Engineer: The target's only tryptophan sits at the binding site. How does the binder meet it?

Target, MSHA biogenesis protein MshA from Vibrio: SLQGLKGAMQGAAGIVYGKAAIDGKDSISDRSATINLGSNNVVKLMNGYPQGNEDGIAKAVSGLEDDWSAVSGSGGTNATSISYSFKGYTSATTEKCSVSYTMVASASEPTIIVNKCN

Starting binder, a 94-residue minibinder: QRREREYARALARLLLKELKISAAFLDDMLELLAQKEAEAAAAAEGAGPEDRPEAEEAIEYYQRIKRFLRAQYESLAEQKEYVDEELEELERQQ

A model of the two together, with the target as the first chain:
Amino acid sequence: SLQGLKGAMQGAAGIVYGKAAIDGKDSISDRSATINLGSNNVVKLMNGYPQGNEDGIAKAVSGLEDDWSAVSGSGGTNATSISYSFKGYTSATTEKCSVSYTMVASASEPTIIVNKCN
Amino acid sequence: QRREREYARALARLLLKELKISAAFLDDMLELLAQKEAEAAAAAEGAGPEDRPEAEEAIEYYQRIKRFLRAQYESLAEQKEYVDEELEELERQQ
Repeated sequence: SLQGLKGAMQGAAGIVYGKAAIDGKDSISDRSATINLGSNNVVKLMNGYPQGNEDGIAKAVSGLEDDWSAVSGSGGTNATSISYSFKGYTSATTEKCSVSYTMVASASEPTIIVNKCN
Repeated sequence: QRREREYARALARLLLKELKISAAFLDDMLELLAQKEAEAAAAAEGAGPEDRPEAEEAIEYYQRIKRFLRAQYESLAEQKEYVDEELEELERQQ
């Protein structure tokens, strides 16, 4: 179910936050902070967590885009929210049959919401 | 039913990959946090009374991050277990 995708996002975001805290980057909110998870996998941060876009959470969850796609109308450069659905499920929206990852500058942690299919 | 199995397989792959990455990072991160915690403890031991609370706050901060990381890993492992069980049931229905 979509709860499993939410779990993967929570796990990846946690690892990113731990590394950011070790590197002293867990309080930087001006979008300037990044961490490298290895092999030039650079993740853009917001308060130590991945940003809510293709340069943040999508980089943090290894292989996310192999079987999952960003939902139309979500993500983009400097976006605070991006939603993912199973590839080929073209009727998914940012409010239906998707998982939304949101990280805003005023938050101390991300909000990850499962949007039910019905 | 074919879509359910495909979804479960994709999810199991994603969670397994995330669990392996988390495990690989966890040992190194916990070791670094232990080093930072020890440095903070040494600073607290050598600090005057007006500086000791800040050094002790750093110790608590690193301990909190270690607990957070362990809890996140345990949660991820539980989720993978649930998905693996779901996939096994779906495969049995073939």

Analyst: The binder's first helix sets Y7, L11 and L14 against that tryptophan, W68. Farther along, both binder helices lie against a target helix rich in glycine and alanine, which also presents I15, Y17 and I22. All structures and effects on binding here are computational judgments from a modelled interface, not measurements. Each variant carries a mutation in the binder and is compared with the incumbent, the best design so far.

Engineer: What does I21Q do, in the first helix?

Analyst: It is predicted to be tolerated, with no real change, so the starting design remains the incumbent. Isoleucine only grazes target S62, and glutamine just brushes target L37, N41, A60 and S62. Neither packs firmly, which suggests a peripheral position.

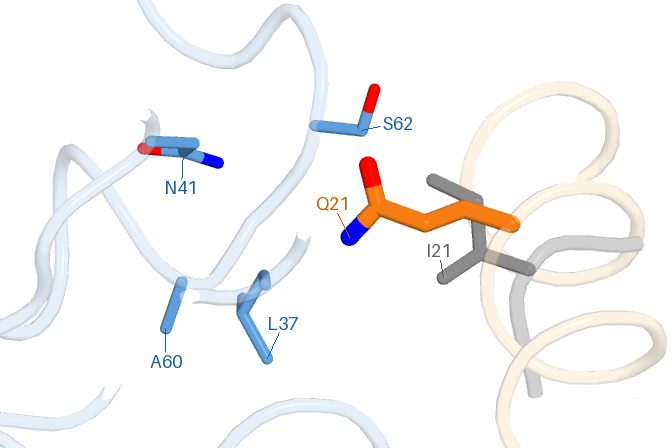
I21Q beside target L37, N41, A60 and S62, with the old side chain gray, the new one orange and target residues blue. These views use one predicted model apiece and draw its polar contacts as dashes; the text goes by what most predictions agree on, which may be fewer bonds.

Engineer: And I65F, in the second helix?

Analyst: That is computed to be highly unfavorable. Isoleucine rests on target A21, whereas the phenylalanine variant cannot be placed reliably on the target. There may be too little room for a rigid ring so close to the target helix.

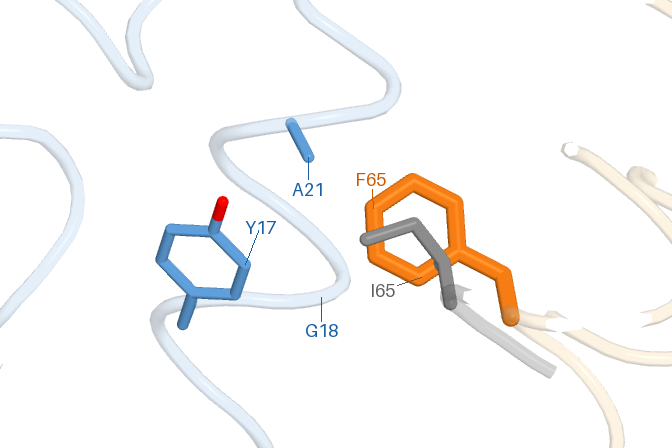
I65F with target Y17, G18 and A21.

Engineer: What about reversing a charge with E18K?

Analyst: The variant is predicted to bind far more weakly. The first-helix glutamate lies against target A12 and hydrogen-bonds to its backbone. Lysine yields no dependable model of the complex. A carboxylate can accept a hydrogen bond from a backbone amide and lysine cannot, which may be the difference.

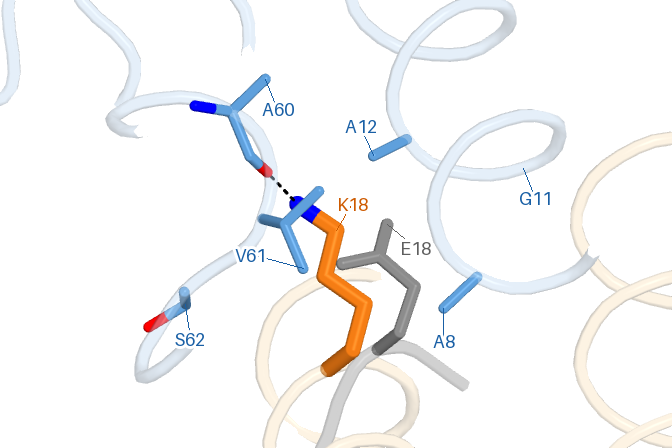
E18K among target A8, G11, A12, A60, V61 and S62.

Engineer: How does L11F fare, next to the tryptophan?

Analyst: It is expected to reduce affinity sharply. Leucine fits against target G4, L5 and W68, and with phenylalanine the binding arrangement becomes uncertain. Both are hydrophobic, so size and shape are the likely problem.

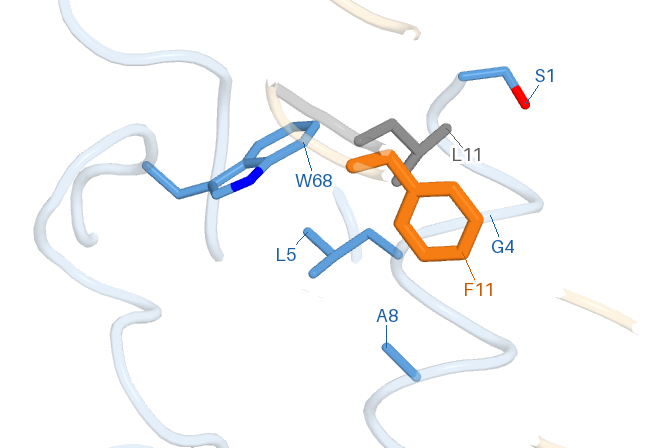
L11F with target S1, G4, L5, A8 and W68.

Engineer: Back in the second helix, what does L69I do?

Analyst: It is predicted to diminish binding. Leucine contacts target I15 and G18, while isoleucine only skims G18. The salt bridge from binder K17 to target D66 also goes, and new contacts elsewhere do not appear to compensate. Isoleucine branches nearer the backbone and probably lacks the reach.

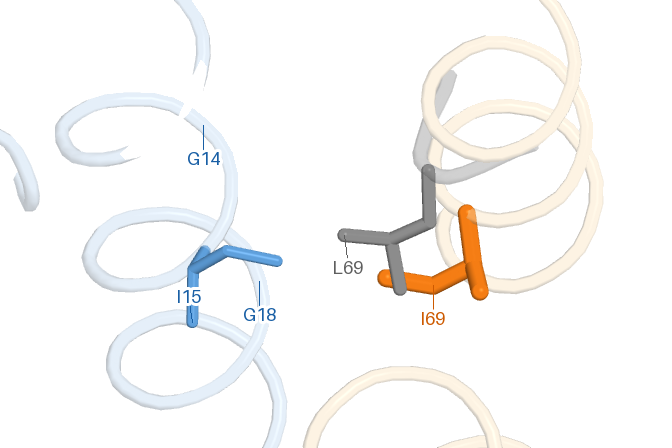
L69I facing target G14, I15 and G18.

Engineer: And Q79F, farther down that helix?

Analyst: The prediction is that it is severely damaging. Glutamine sits against target G4, and the ring covers both G4 and G7. Meanwhile, binder F25 loses target I15, and binder Q72 loses its hydrogen bond to the backbone of target Q10. The added bulk may disturb how the helices sit.

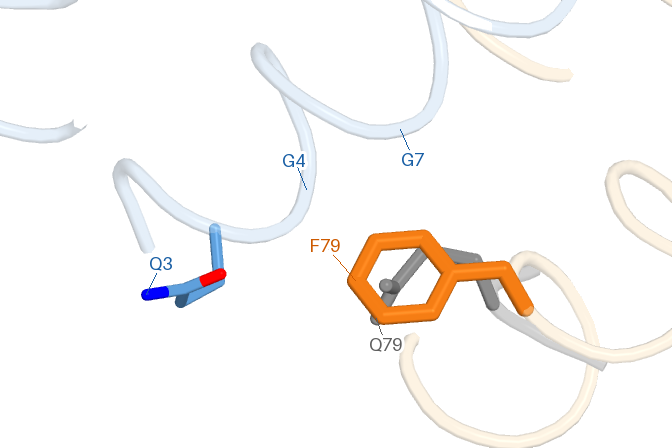
Q79F with target Q3, G4 and G7.

Engineer: What comes of M29I, in the first helix?

Analyst: It is computed to be about neutral, and the incumbent stays. Methionine touches target I15, K19 and I22. Isoleucine keeps I15 and I22 and trades K19 for G18, though binder L69 loses target I15. Either nonpolar side chain seems able to cover this patch.

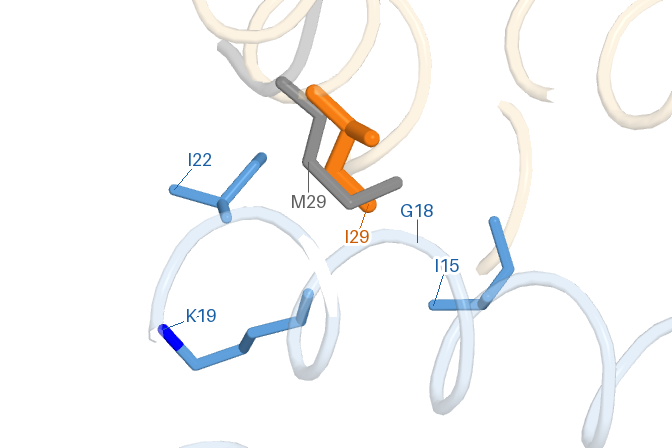
M29I against target I15, G18, K19 and I22.

Engineer: What about position 69 again, as L69R?

Analyst: Much weaker binding is predicted. Leucine's packing against target I15 and G18 gives way to a complex with no trustworthy placement. A long, charged side chain probably suits this nonpolar spot poorly. Together with L69I, that suggests both shape and hydrophobicity matter.

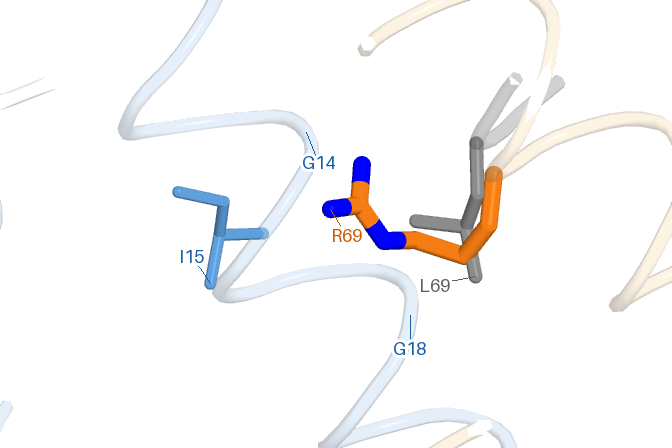
L69R facing target G14, I15 and G18.

Engineer: And an arginine in the first helix, L14R?

Analyst: It is computed to be strongly unfavorable. Leucine nestles among target A8, V61, L64 and W68. Arginine instead forms a salt bridge with target D67, the binder shifts, and binder R13 loses its own bridge to D67. The new ion pair seems a poor exchange for a filled hydrophobic pocket.

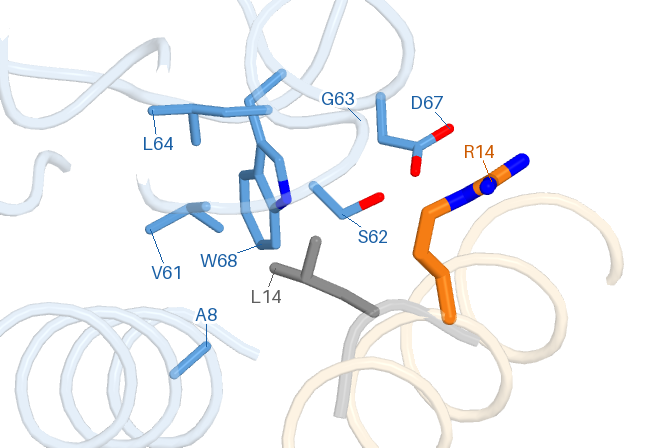
L14R with target A8, V61, S62, G63, L64, D67 and W68.

Engineer: What does L15E do, one residue along?

Analyst: It is expected to reduce affinity greatly. Leucine covers target A8, and with glutamate no convincing complex emerges. Alanine offers a carboxylate no partner, so stripping water from that charge is probably costly.

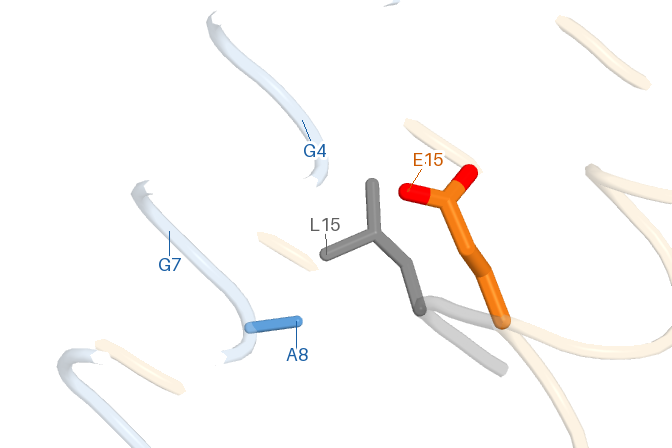
L15E near target G4, G7 and A8.

Engineer: How about Q72V, in the second helix?

Analyst: It is predicted to be tolerated without a clear gain, so it is not carried forward. Glutamine hydrogen-bonds to the backbone of target Q10. Valine instead lies against target G11, G14 and I15, and binder L76 picks up target G11. Nonpolar packing apparently stands in for the hydrogen bond.

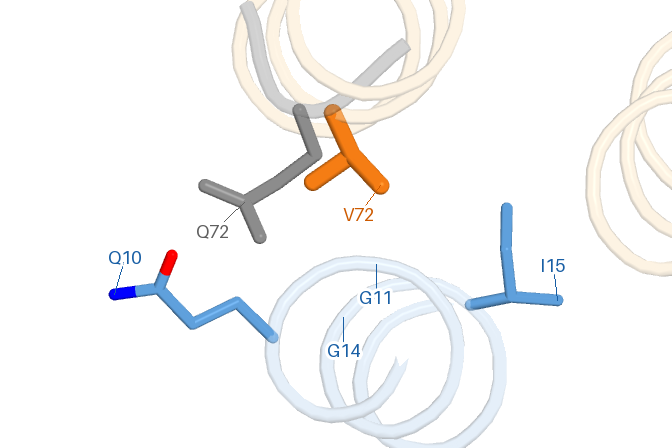
Q72V with target Q10, G11, G14 and I15.

Engineer: And L33V, in the first helix?

Analyst: This variant is predicted to bind more weakly. Both side chains reach target I22, so the local contact does not explain it. Elsewhere, binder L69 loses target I15 and G18, and binder L14 loses target A8, despite some gains. The shorter valine may alter how the binder's helices settle.

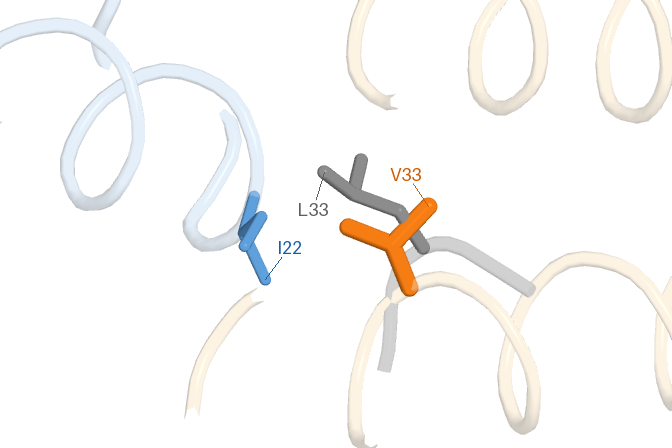
L33V beside target I22.

Engineer: What happens with I65T?

Analyst: It is predicted to boost binding, and the variant becomes the incumbent. Where isoleucine presses on target A21, threonine only lightly touches A21 and Y17. Binder Y61 now rests on A21 and hydrogen-bonds to Y17, although binder F25 loses target L37 and binder L69 loses target I15. A smaller residue may let Y61 settle in, which also fits the result for bulky I65F.

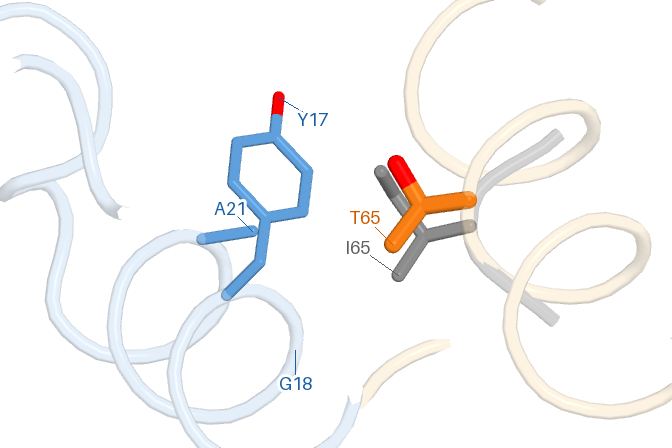
I65T with target Y17, G18 and A21.

Engineer: With T65 in place, what does F68H do?

Analyst: It is predicted to be very damaging. This second-helix phenylalanine lies on target G14 and Y17, while histidine makes only glancing contact with target G14 and Y49. Binder F25 and Q72 also lose their contacts with target I15 and Q10, respectively. Glycine leaves a flat patch that a larger, nonpolar ring probably covers better.

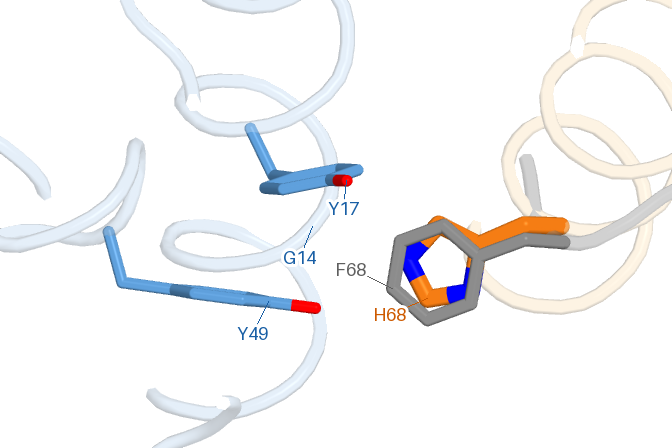
F68H with target G14, Y17 and Y49.

Engineer: And an uncharged polar residue at position 14, L14N?

Analyst: A large drop in affinity is expected. In the incumbent, leucine contacts target A8, V61 and W68. Asparagine abandons them to hydrogen-bond with target D67, and the binder again shifts. Since arginine behaves similarly, the likely cause is the lost hydrophobic packing more than charge.

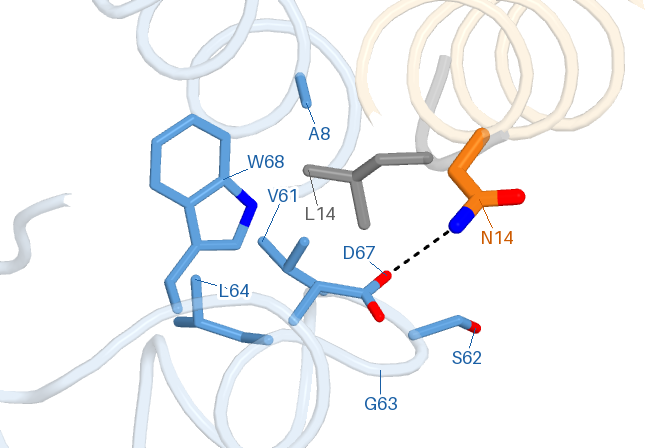
L14N with target A8, V61, S62, G63, L64, D67 and W68.

Engineer: What about A10K, a helical turn away?

Analyst: It is computed to be unfavorable. Lysine keeps alanine's contacts with target D67 and W68 and adds a salt bridge to D67. However, binder R13 loses its bridge to that aspartate, and binder M29 loses target K19. The lysine seems merely to displace an existing partner.

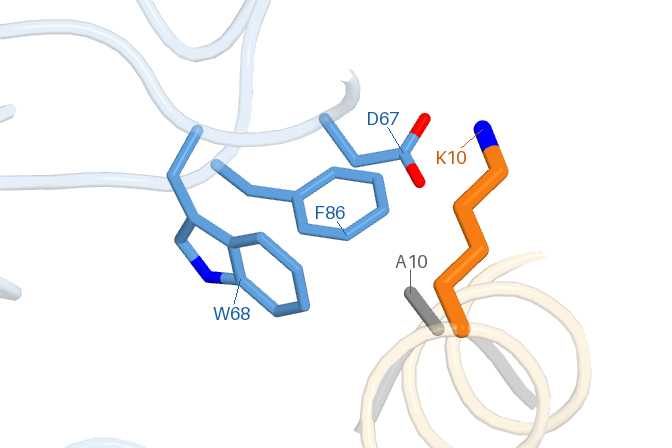
A10K with target D67, W68 and F86.

Engineer: How does L32E fare, toward the far end of the first helix?

Analyst: It is expected to enhance affinity, so it joins T65 in the incumbent. Leucine and glutamate both lie against target I22, and the contacts do not account for the gain. Possibly this is an edge position where the carboxylate can stay in water.

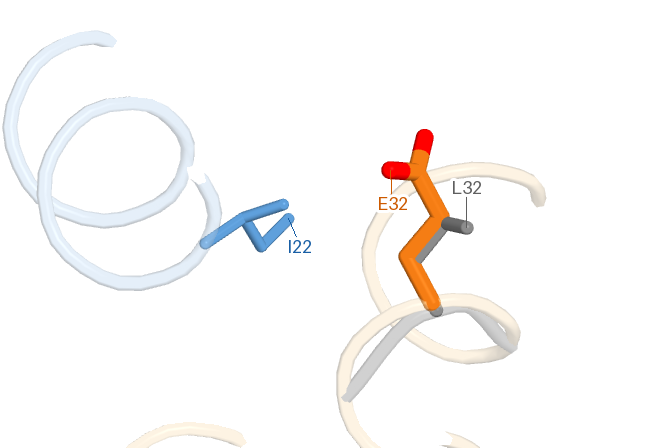
L32E beside target I22.

Engineer: And F68H, now with both T65 and E32 present?

Analyst: It is again predicted to diminish binding steeply, and the incumbent stands. Phenylalanine's packing on target G14 and Y17 is replaced by a faint touch on target Y49. The same result in both backgrounds supports a preference for the nonpolar ring.

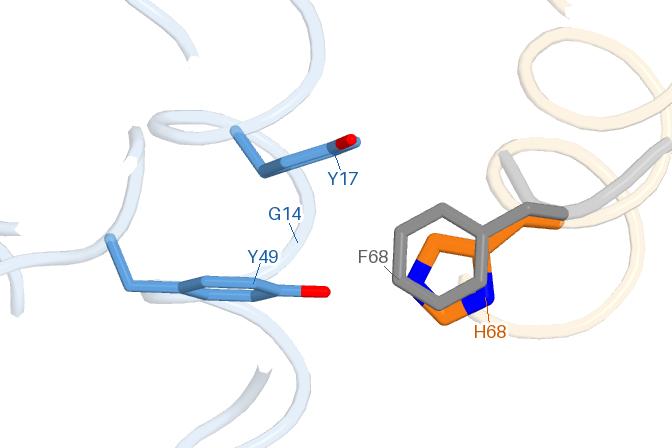
F68H in the E32 background, with target G14, Y17 and Y49.

Engineer: Which design comes out best overall?

Analyst: The one carrying I65T and L32E. It is predicted to bind far more tightly than the starting design, and its interface is modelled with confidence.

Final binder: QRREREYARALARLLLKELKISAAFLDDMLEELAQKEAEAAAAAEGAGPEDRPEAEEAIEYYQRTKRFLRAQYESLAEQKEYVDEELEELERQQ

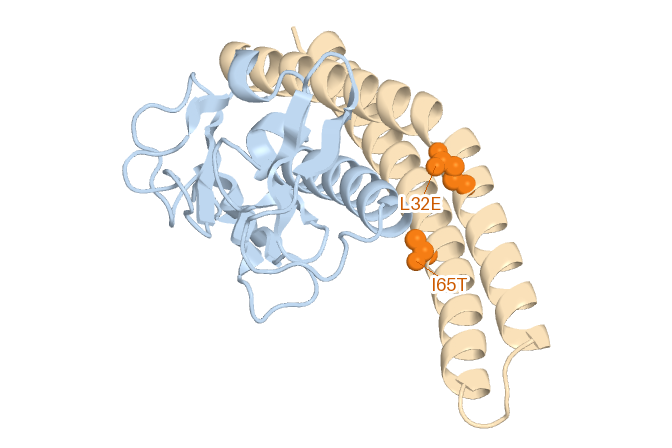
The whole final complex, with the target pale blue, the binder pale orange and the side chains that differ from the start as orange spheres.

Engineer: So what does this target want from a binder?

Analyst: The predictions favor closely fitted nonpolar side chains. On the first helix, that means leucines at 11 and 14 against target W68 and its neighbors, and at 15 over target A8. On the second, it means F68 over target G14 and Y17, and L69 over target G18. Leucine also beats valine at binder position 33, by target I22.

Among polar contacts, the predictions favor keeping binder E18 at the backbone of target A12. They also favor leaving target D67 to binder R13, with a small alanine at binder position 10. A compact threonine suits position 65, apparently making room for binder Y61, and glutamate suits position 32. Binder positions 21, 29 and 72 show some latitude.

The changes to avoid, on these predictions, are phenylalanine at binder positions 11, 65 or 79, lysine at 10 or 18, and polar or charged replacements at 14, 15, 68 or 69, even when they offer a new hydrogen bond or salt bridge.